Researcher: The target is the bacterial transcription antitermination protein NusB: MSLDTPDAGSRWTGRHNARAAALQALYECEIGGLTPQQALGVLHHAGPPDVTDPGESEHAFVIALVKGAIANRVALDERIGDAAKNWRVERMAVLDRLVMQLAVEEMMSHRDSPPRVVISEAIELARAFSGEEAAKFVNGVLDGVFRKLKDEGLVDQ

The starting minibinder is: SEIEEAIEKLKKALKRFAEALEEIEKILESPSESAKKFFKQVYNNIKFFYNSVSRLLKFLIEIKEEQ

Backbone model:
């Protein structure tokens, strides 16, 4: 009963965990100096399997997000910096920057993910791991990125 | 030499891993339980590679000493 998590077969539960796993992998690369291969090679958690272990299709999603965010980092940072007016990307808290990089990568490269869901998930990751002020900052920046991408025809309205 | 270059690369990797583990230990003192779980997993993953690289470094040093 206390483990009343969403059904283990739920797409939405799996995708939520996949985004957190991708963020962990990016953080391990950025702070720990792990290669993407090393970080992706340990895609399991110490927690219960029904909470932390994404399915096979979610592994591919995690891998695609991490590799895409790394490969597209310069372009992602340019969009974040442009939307973040008066804030340099390098002065942002590391975790907050990675959350936003991940969200922008997903919006641009995974068109089956509704952009507002991507943004809502990014805000929740920032709130959970960096706090309410980070959540507000991420919200404002990603809203600006989304509006620009929509104006350019790169995401759905 | 190639062995000496490999040894130096592994020493650099271990130093960076150790510095990251120390920083994460400070984060793990945070009162946020969700952040603790997230960063504990990060810690465990980096520690795994620290241990693996340490074993490889010991092996390479032994090989060099045999030459």
């Amino acid at each position: 009963m206390s483990l009343d998590t969403p059904d283990a077969g739920s797409r939405w539960t799996g995708r939520h965990n996949a985004r957190a796993a991708a963020l962990q992998a990016l953080y391990e690369c950025e702070i720990g100096g792990l290669t993407p291969q090393q970080a992706l090679g340990v895609l399991h958690h110490a927690g219960p399997p029904d909470v932390t272990d994404p399915g096979e299709s979610e592994h591919a999603f995690v891998i695609a997000l991490v590799k895409g965010a790394i490969a597209n980092r310069v372009a992602l940072d340019e969009r974040i910096g442009d939307a973040a007016k008066n804030w340099r990307v390098e002065r942002m808290a590391v975790l907050d920057r990675l959350v936003m990089q991940l969200a922008v990568e997903e919006m641009m490269s995974h068109r089956d993910s509704p952009p507002r869901v991507v943004i809502s998930e990014a805000i929740e990751l920032a709130r959970a791991f960096s706090g309410e002020e980070a959540a507000k900052f991420v919200n404002g920046v990603l809203d600006g990125v989304f509006r620009k991408l929509k104006d350019e025809g790169l995401v759905d309205q | 030499s190639e062995i000496e270059e490999a040894i130096e690369k592994l020493k650099k990797a271990l130093k960076r891993f150790a510095e990251a583990l120390e920083e994460i230990e400070k984060i793990l003192e945070s009162p946020s339980e969700s952040a603790k779980k997230f960063f504990k997993q990060v810690y465990n993953n980096i520690k795994f590679f620290y241990n693996s690289v340490s074993r490889l470094l010991k092996f390479l040093i032994e090989i060099k000493e045999e030459q």

Modeller: Every structure and binding outcome here is computed, not measured.

Researcher: What happens to the binder with Ala13→Gln, Phe17→Met and Gln41→Ser?

Modeller: Computed binding goes up, and this mutant becomes the incumbent. In the binder's first helix, Ala13 has no lasting contact, whereas the longer, polar Gln13 hydrogen-bonds to the target's Gln38 and Gly33 backbone. Met17 only grazes the target's Gly32 and Leu34, where phenylalanine packs. In the second helix, Ser41 hydrogen-bonds to target Gln24, replacing glutamine's packing there and its bond to the target's Ala46 backbone. The new polar contacts may explain the gain, but no substitution can take sole credit.

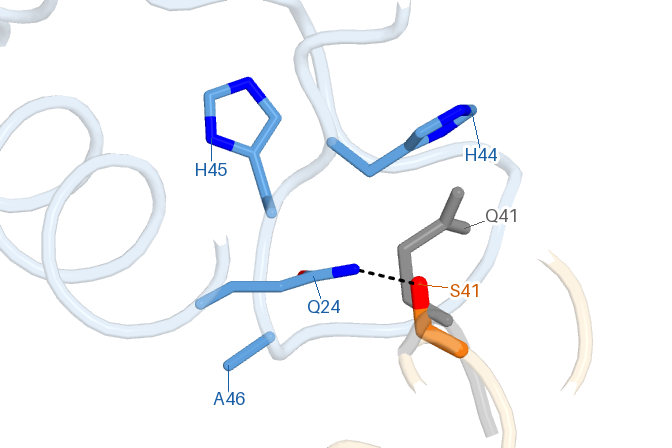
Gln41→Ser near target Gln24 and Ala46, with the old side chain gray, the new one orange and target residues blue. Each close-up shows one of several predicted models, with close polar atoms joined by dashes; the description keeps to bonds found in a majority of the models.

Researcher: How about Arg16→Tyr with Asn45→Gly?

Modeller: The pair is predicted to be very damaging, leaving no reliable binding arrangement. In the incumbent, Arg16 on the first helix hydrogen-bonds to the backbone of target Cys29 and Glu30, while Asn45 on the second bonds to target Glu28. A rigid tyrosine may not reproduce arginine's reach, and glycine has no side chain to offer.

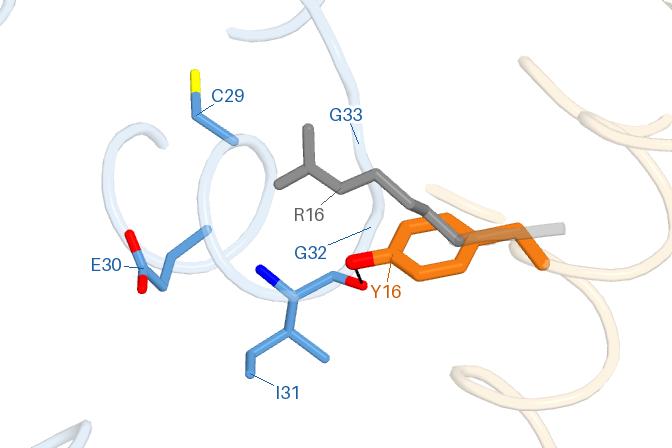
Arg16→Tyr beside target Cys29 through Gly33.

Researcher: And Ala20→Glu with Phe38→Leu?

Modeller: Computed binding drops sharply, and the binder cannot be placed with confidence. Its first-helix Ala20 normally rests on target Ile31, an awkward neighbour for a charge. Its second-helix Phe38 lies against target Leu23, Gln24 and Phe129, a largely hydrophobic patch that leucine may cover less well.

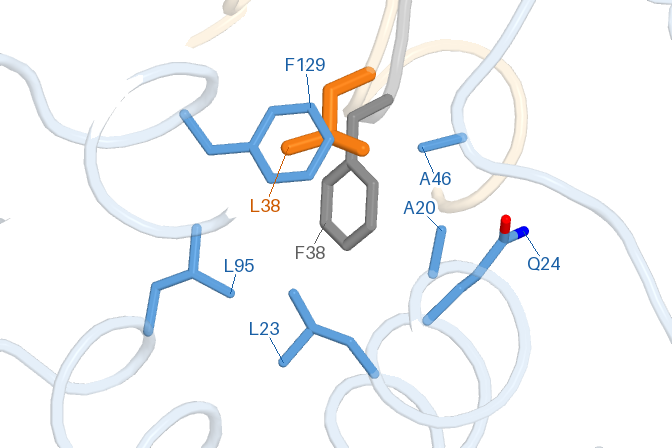
Phe38→Leu, overlaid on the earlier design's pose, near target Leu23, Gln24 and Phe129.

Researcher: What do Ile24→Leu, Ser41→Thr and Val42→Tyr do?

Modeller: They are predicted to do heavy damage, and the complex becomes uncertain. The first two are conservative changes, at binder residues that brush target Tyr27 and bond to target Gln24, respectively. The binder's Val42, in the second helix, already fits against both those target residues, so tyrosine's bulk is a plausible culprit.

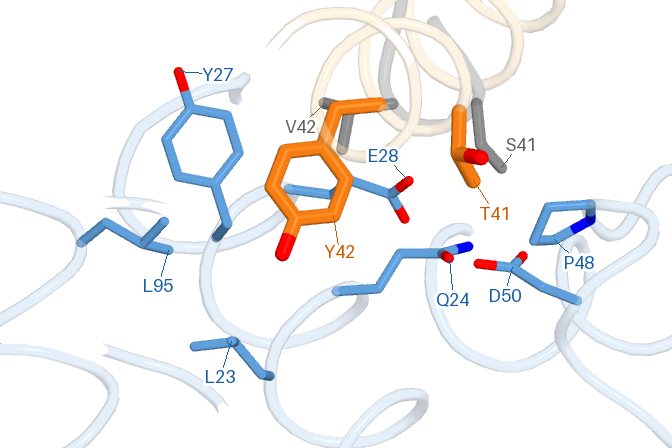
Ser41→Thr and Val42→Tyr near target Gln24, Tyr27 and Glu28.

Researcher: Take Ala20→Leu, Ala35→Ser and Ser41→Ala.

Modeller: Computed binding goes down steeply. The binder's Leu20 extends beyond target Ile31 to Tyr27 and Gly32, so touching more is no guarantee of improvement. Ala41 lacks serine's hydroxyl and loses the bond to target Gln24, and Arg16 loses its bond to target Cys29. Ser35, like the alanine before it, only skims target Ala128 and Phe129. Leucine may disturb a close fit, though its effect is not isolated.

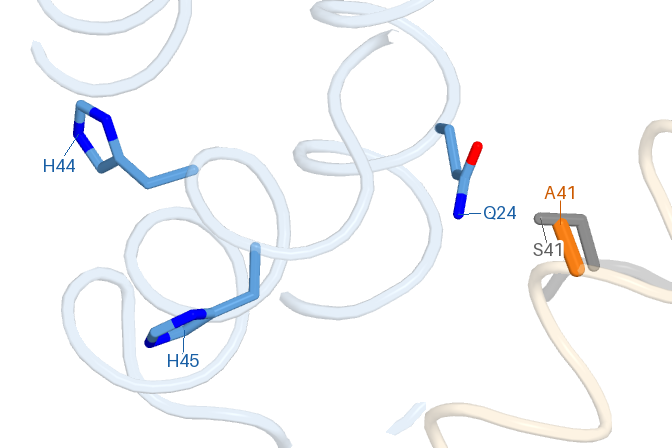
Ser41→Ala near target Gln24, His44 and His45.

Researcher: What about Ala35→Ser, Lys37→Glu and Ser41→Lys, all in the second helix?

Modeller: This mutant is predicted to be severely damaging, with no dependable placement on the target. Binder positions 35 and 37 have little or no contact in the incumbent. A long, charged lysine may fit poorly where serine bonds to target Gln24, but the contacts cannot settle the cause.

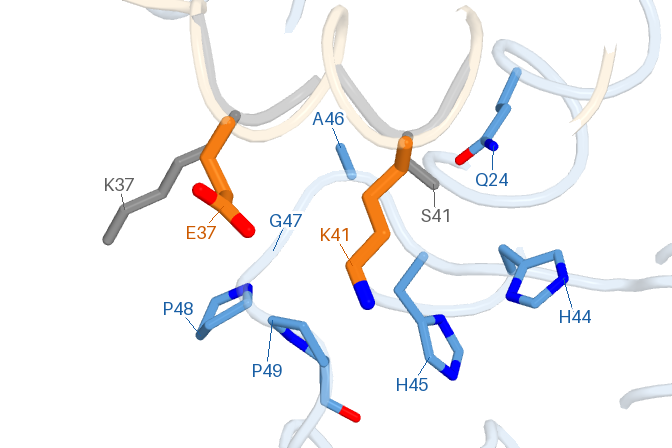
Ser41→Lys and Lys37→Glu, overlaid on the earlier design's pose, near target Gln24 and His44 through Pro49.

Researcher: How does the binder fare with Met17→Gln, Ala20→Gly and Phe49→Tyr?

Modeller: Computed binding goes down. Gln17 settles against target Gly32, but Gly20, without alanine's methyl group, hardly reaches target Ile31. In the second helix, Tyr49 keeps phenylalanine's contacts with target Leu34 and Gln38 while losing target Val42. The binder's Gln13 also gives up its hydrogen bonds, so the loss may be spread across both helices.

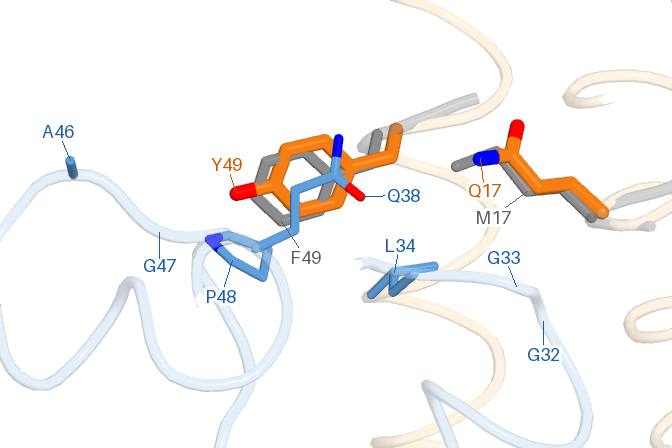
Phe49→Tyr and Met17→Gln near target Gly32, Leu34 and Gln38.

Researcher: And Ala20→Leu, Ile24→Met and Ile46→Thr?

Modeller: The predicted damage is large, and no convincing complex emerges. Leucine again adds bulk opposite target Ile31, and methionine replaces a residue that just grazes target Tyr27. The binder's second-helix Ile46 normally covers target Gly32 and Leu34, which a smaller, polar threonine probably does less well.

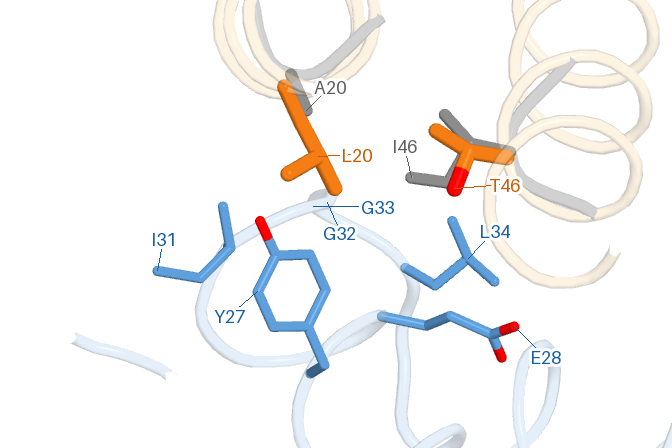
Ala20→Leu and Ile46→Thr, overlaid on the earlier design's pose, near target Tyr27, Ile31, Gly32 and Leu34.

Researcher: What comes of Arg16→Gln with Lys37→Leu?

Modeller: The pair is predicted to be advantageous, giving a new incumbent. The binder's Gln16 keeps arginine's bond to the target's Glu30 backbone, trades the bond to Cys29 for one to Ile31, and nestles against Ile31 and Gly33. A neutral amide can pair with exposed backbone without needing a charge. The binder's Phe38 regains a backbone bond to target Gln24 as Ser41 loses its own. Leu37 has no steady target contact, but it could help indirectly, perhaps by stabilizing the helix.

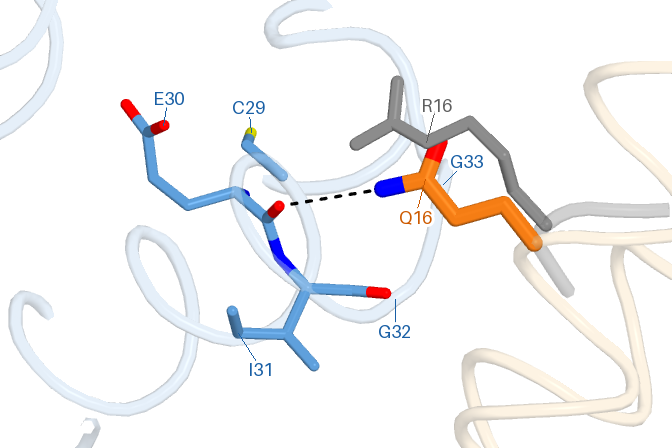
Arg16→Gln beside target Cys29 through Gly33.

Researcher: What about Asn45→Gly with Phe48→Ile?

Modeller: Computed binding falls a long way. The binder's Gly45 loses asparagine's hydrogen bond to target Glu28 and most of its packing on target Glu28 and Val42. A turn along the helix, Ile48 picks up target Val42, where phenylalanine has no steady contact. Meanwhile, Gln13 loses its hydrogen bonds and Gln16 its bond to target Glu30. Glycine may both remove an anchor and loosen the helix.

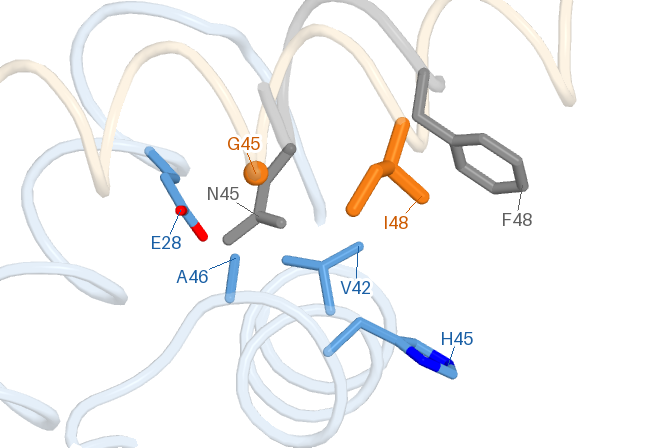
Asn45→Gly and Phe48→Ile near target Glu28, Val42 and His45.

Researcher: And Ala35→Asp with Phe49→Ile?

Modeller: Together they are predicted to be highly damaging. The binder shifts on the target, and its Gln16 loses its backbone partners, target Glu30 and Ile31. Ile49 retains target Gln38 and Val42 but not Leu34. Asp35 hardly touches target Phe129, much like alanine, though a charge beside that hydrophobic ring could be costly.

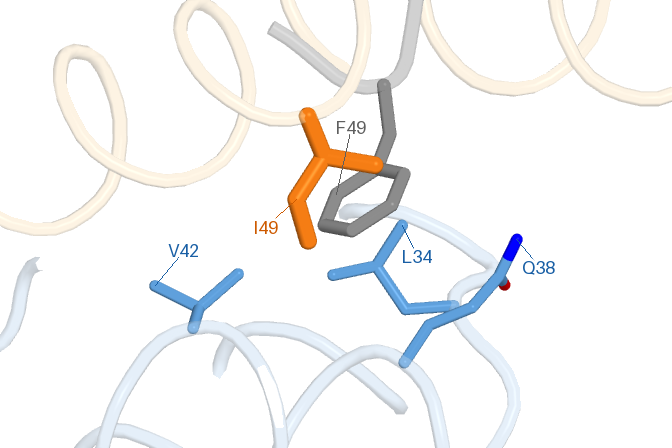
Phe49→Ile near target Leu34, Gln38 and Val42.

Researcher: How do Ser34→Thr, Phe39→Tyr and Val42→Ser turn out?

Modeller: Computed binding declines. Near the start of the binder's second helix, Thr34 loses serine's hydrogen bond to the target's Ala128 backbone. Tyr39 lies on target Tyr27 and Leu95 just as phenylalanine does. Ser42 adds hydrogen bonds to target Gln24 and Glu28, but these may not repay the cost of losing valine's hydrophobic surface and the Ala128 bond.

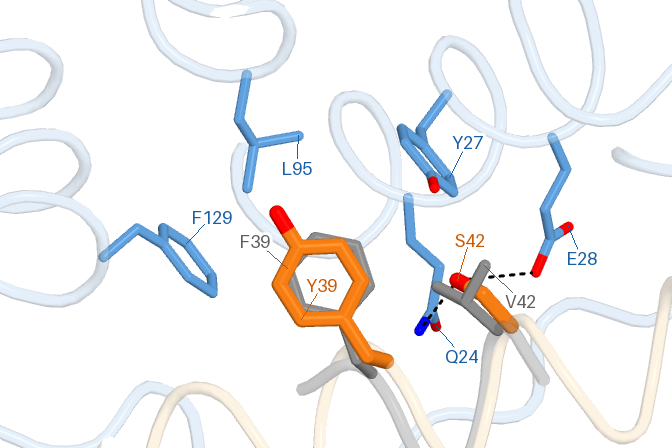
Val42→Ser and Phe39→Tyr near target Gln24, Tyr27, Glu28 and Leu95.

Researcher: Consider Gln13→Tyr, Val42→Leu and Asn45→Pro.

Modeller: That combination is predicted to be deeply damaging, and the binder's position becomes unreliable. It removes the amides that bond to target Gly33, Gln38 and Glu28, and enlarges the side chain facing target Gln24 and Tyr27. Proline also tends to break a helix, so there are several possible causes.

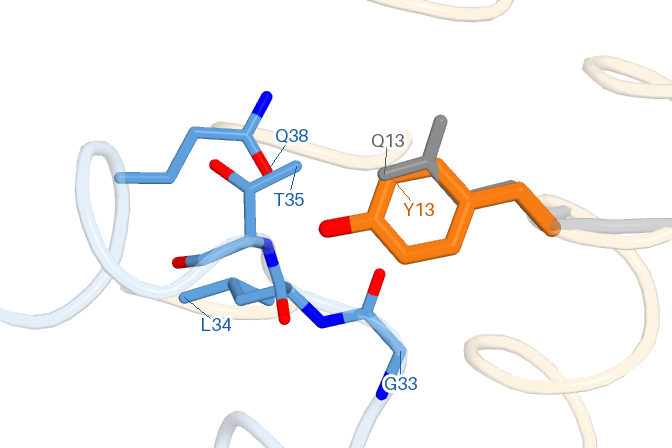
Gln13→Tyr, overlaid on the earlier design's pose, near target Gly33, Leu34 and Gln38.

Researcher: What happens with Ser32→Lys, Phe39→Glu and Asn45→Gly?

Modeller: Computed binding plunges, without a trustworthy complex to inspect. Ser32, in the binder's connecting loop, only brushes target Ala128. The likelier problems are putting a charge where Phe39 meets the hydrophobic surfaces of target Tyr27 and Leu95, and again removing the side chain that bonds to target Glu28.

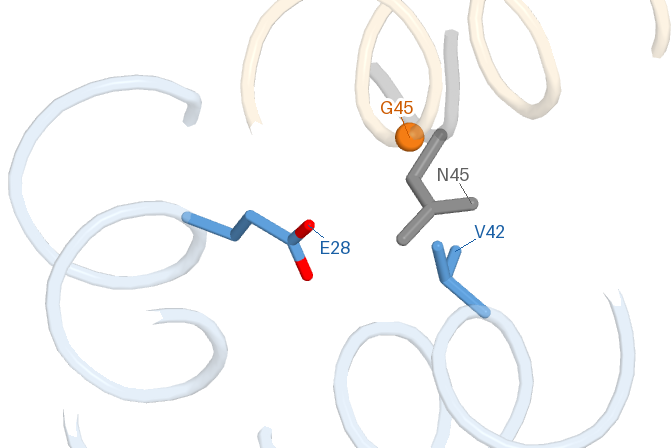
Asn45→Gly near target Glu28 and Val42.

Researcher: And Met17→Pro, Ser34→Val and Phe38→Arg?

Modeller: A large drop in computed binding follows, and the binder changes position. Its Arg38 leaves phenylalanine's patch at target Leu23 and Phe129 and hydrogen-bonds to target Asn17 and Gln24. Val34 meets target Trp12 instead of bonding to Ala128, and Pro17 meets target Ile31 instead of Gly33. Gln13's bonds disappear too. Arginine probably suits the hydrophobic patch poorly, and proline may distort the first helix.

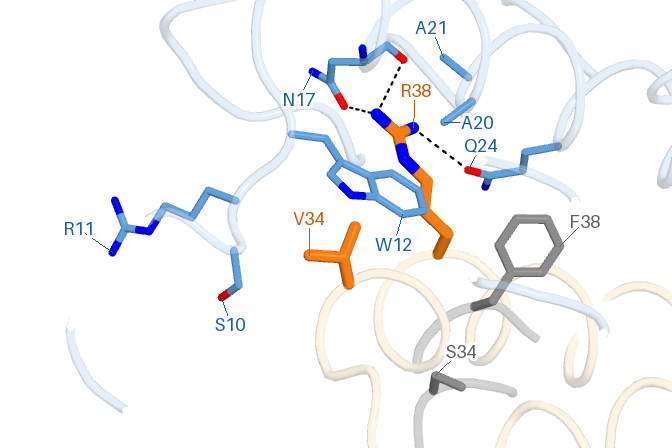
Phe38→Arg and Ser34→Val near target Trp12, Asn17 and Gln24.

Researcher: What about Ser30→Thr, Lys36→Phe and Phe49→Val?

Modeller: Computed binding goes up, so this mutant becomes the incumbent. The binder's Val49 keeps phenylalanine's contacts with target Leu34 and Gln38, giving up target Val42. Its Met17 now packs on target Leu34, and its Phe38 on target Leu95. Neither loop position 30 nor helix position 36 contacts the target steadily, before or after. A smaller residue 49 may let the helices settle differently, but the contacts do not clearly explain the gain.

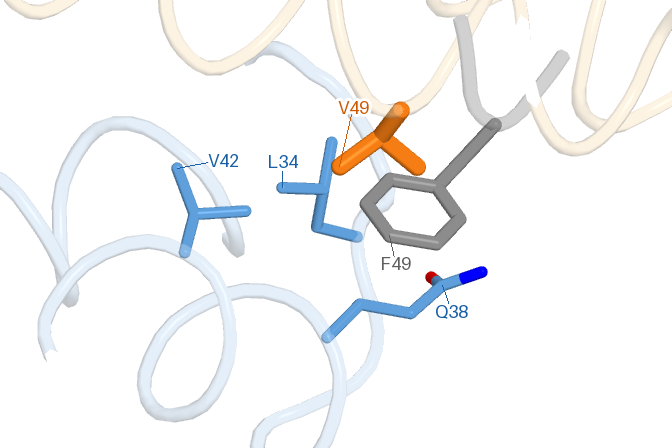
Phe49→Val near target Leu34, Gln38 and Val42.

Researcher: Which design is best overall?

Modeller: That last mutant, whose modelled interface is confident and whose computed binding is far above the start. It carries Ala13→Gln, Arg16→Gln, Phe17→Met, Ser30→Thr, Lys36→Phe, Lys37→Leu, Gln41→Ser and Phe49→Val.

Its sequence is: SEIEEAIEKLKKQLKQMAEALEEIEKILETPSESAFLFFKSVYNNIKFVYNSVSRLLKFLIEIKEEQ

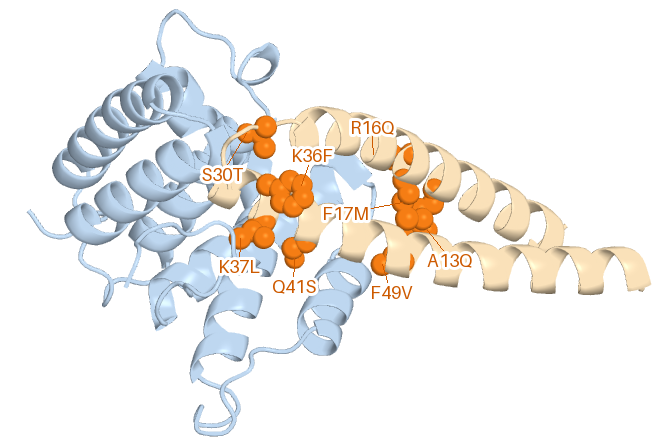
The whole final complex, with the target pale blue, the binder pale orange and side chains that differ from the start as orange spheres.

Researcher: So what does this target want from a binder?

Modeller: The predictions favor a hydrophobic centre with neutral hydrogen-bonding groups around it, although substitutions always come in groups, so each preference is an inference. In the centre, they favor aromatic rings at binder positions 38 and 39, covering target Leu23, Tyr27, Leu95 and Phe129. They favor compact alanine at 20 against target Ile31, valine at 42 against target Gln24 and Tyr27, and isoleucine at 46 against target Leu34. Position 49 also meets Leu34 and need not be aromatic.

Around that centre, they favor glutamines at binder positions 13 and 16 for the target's backbone from Ile31 to Gly33 and its Gln38, serine at 34 for the target's Ala128 backbone, and asparagine at 45 for target Glu28. They disfavor charges at binder positions 20, 38 and 39, extra bulk at 20 and 42, and glycine or proline within the contacting helices.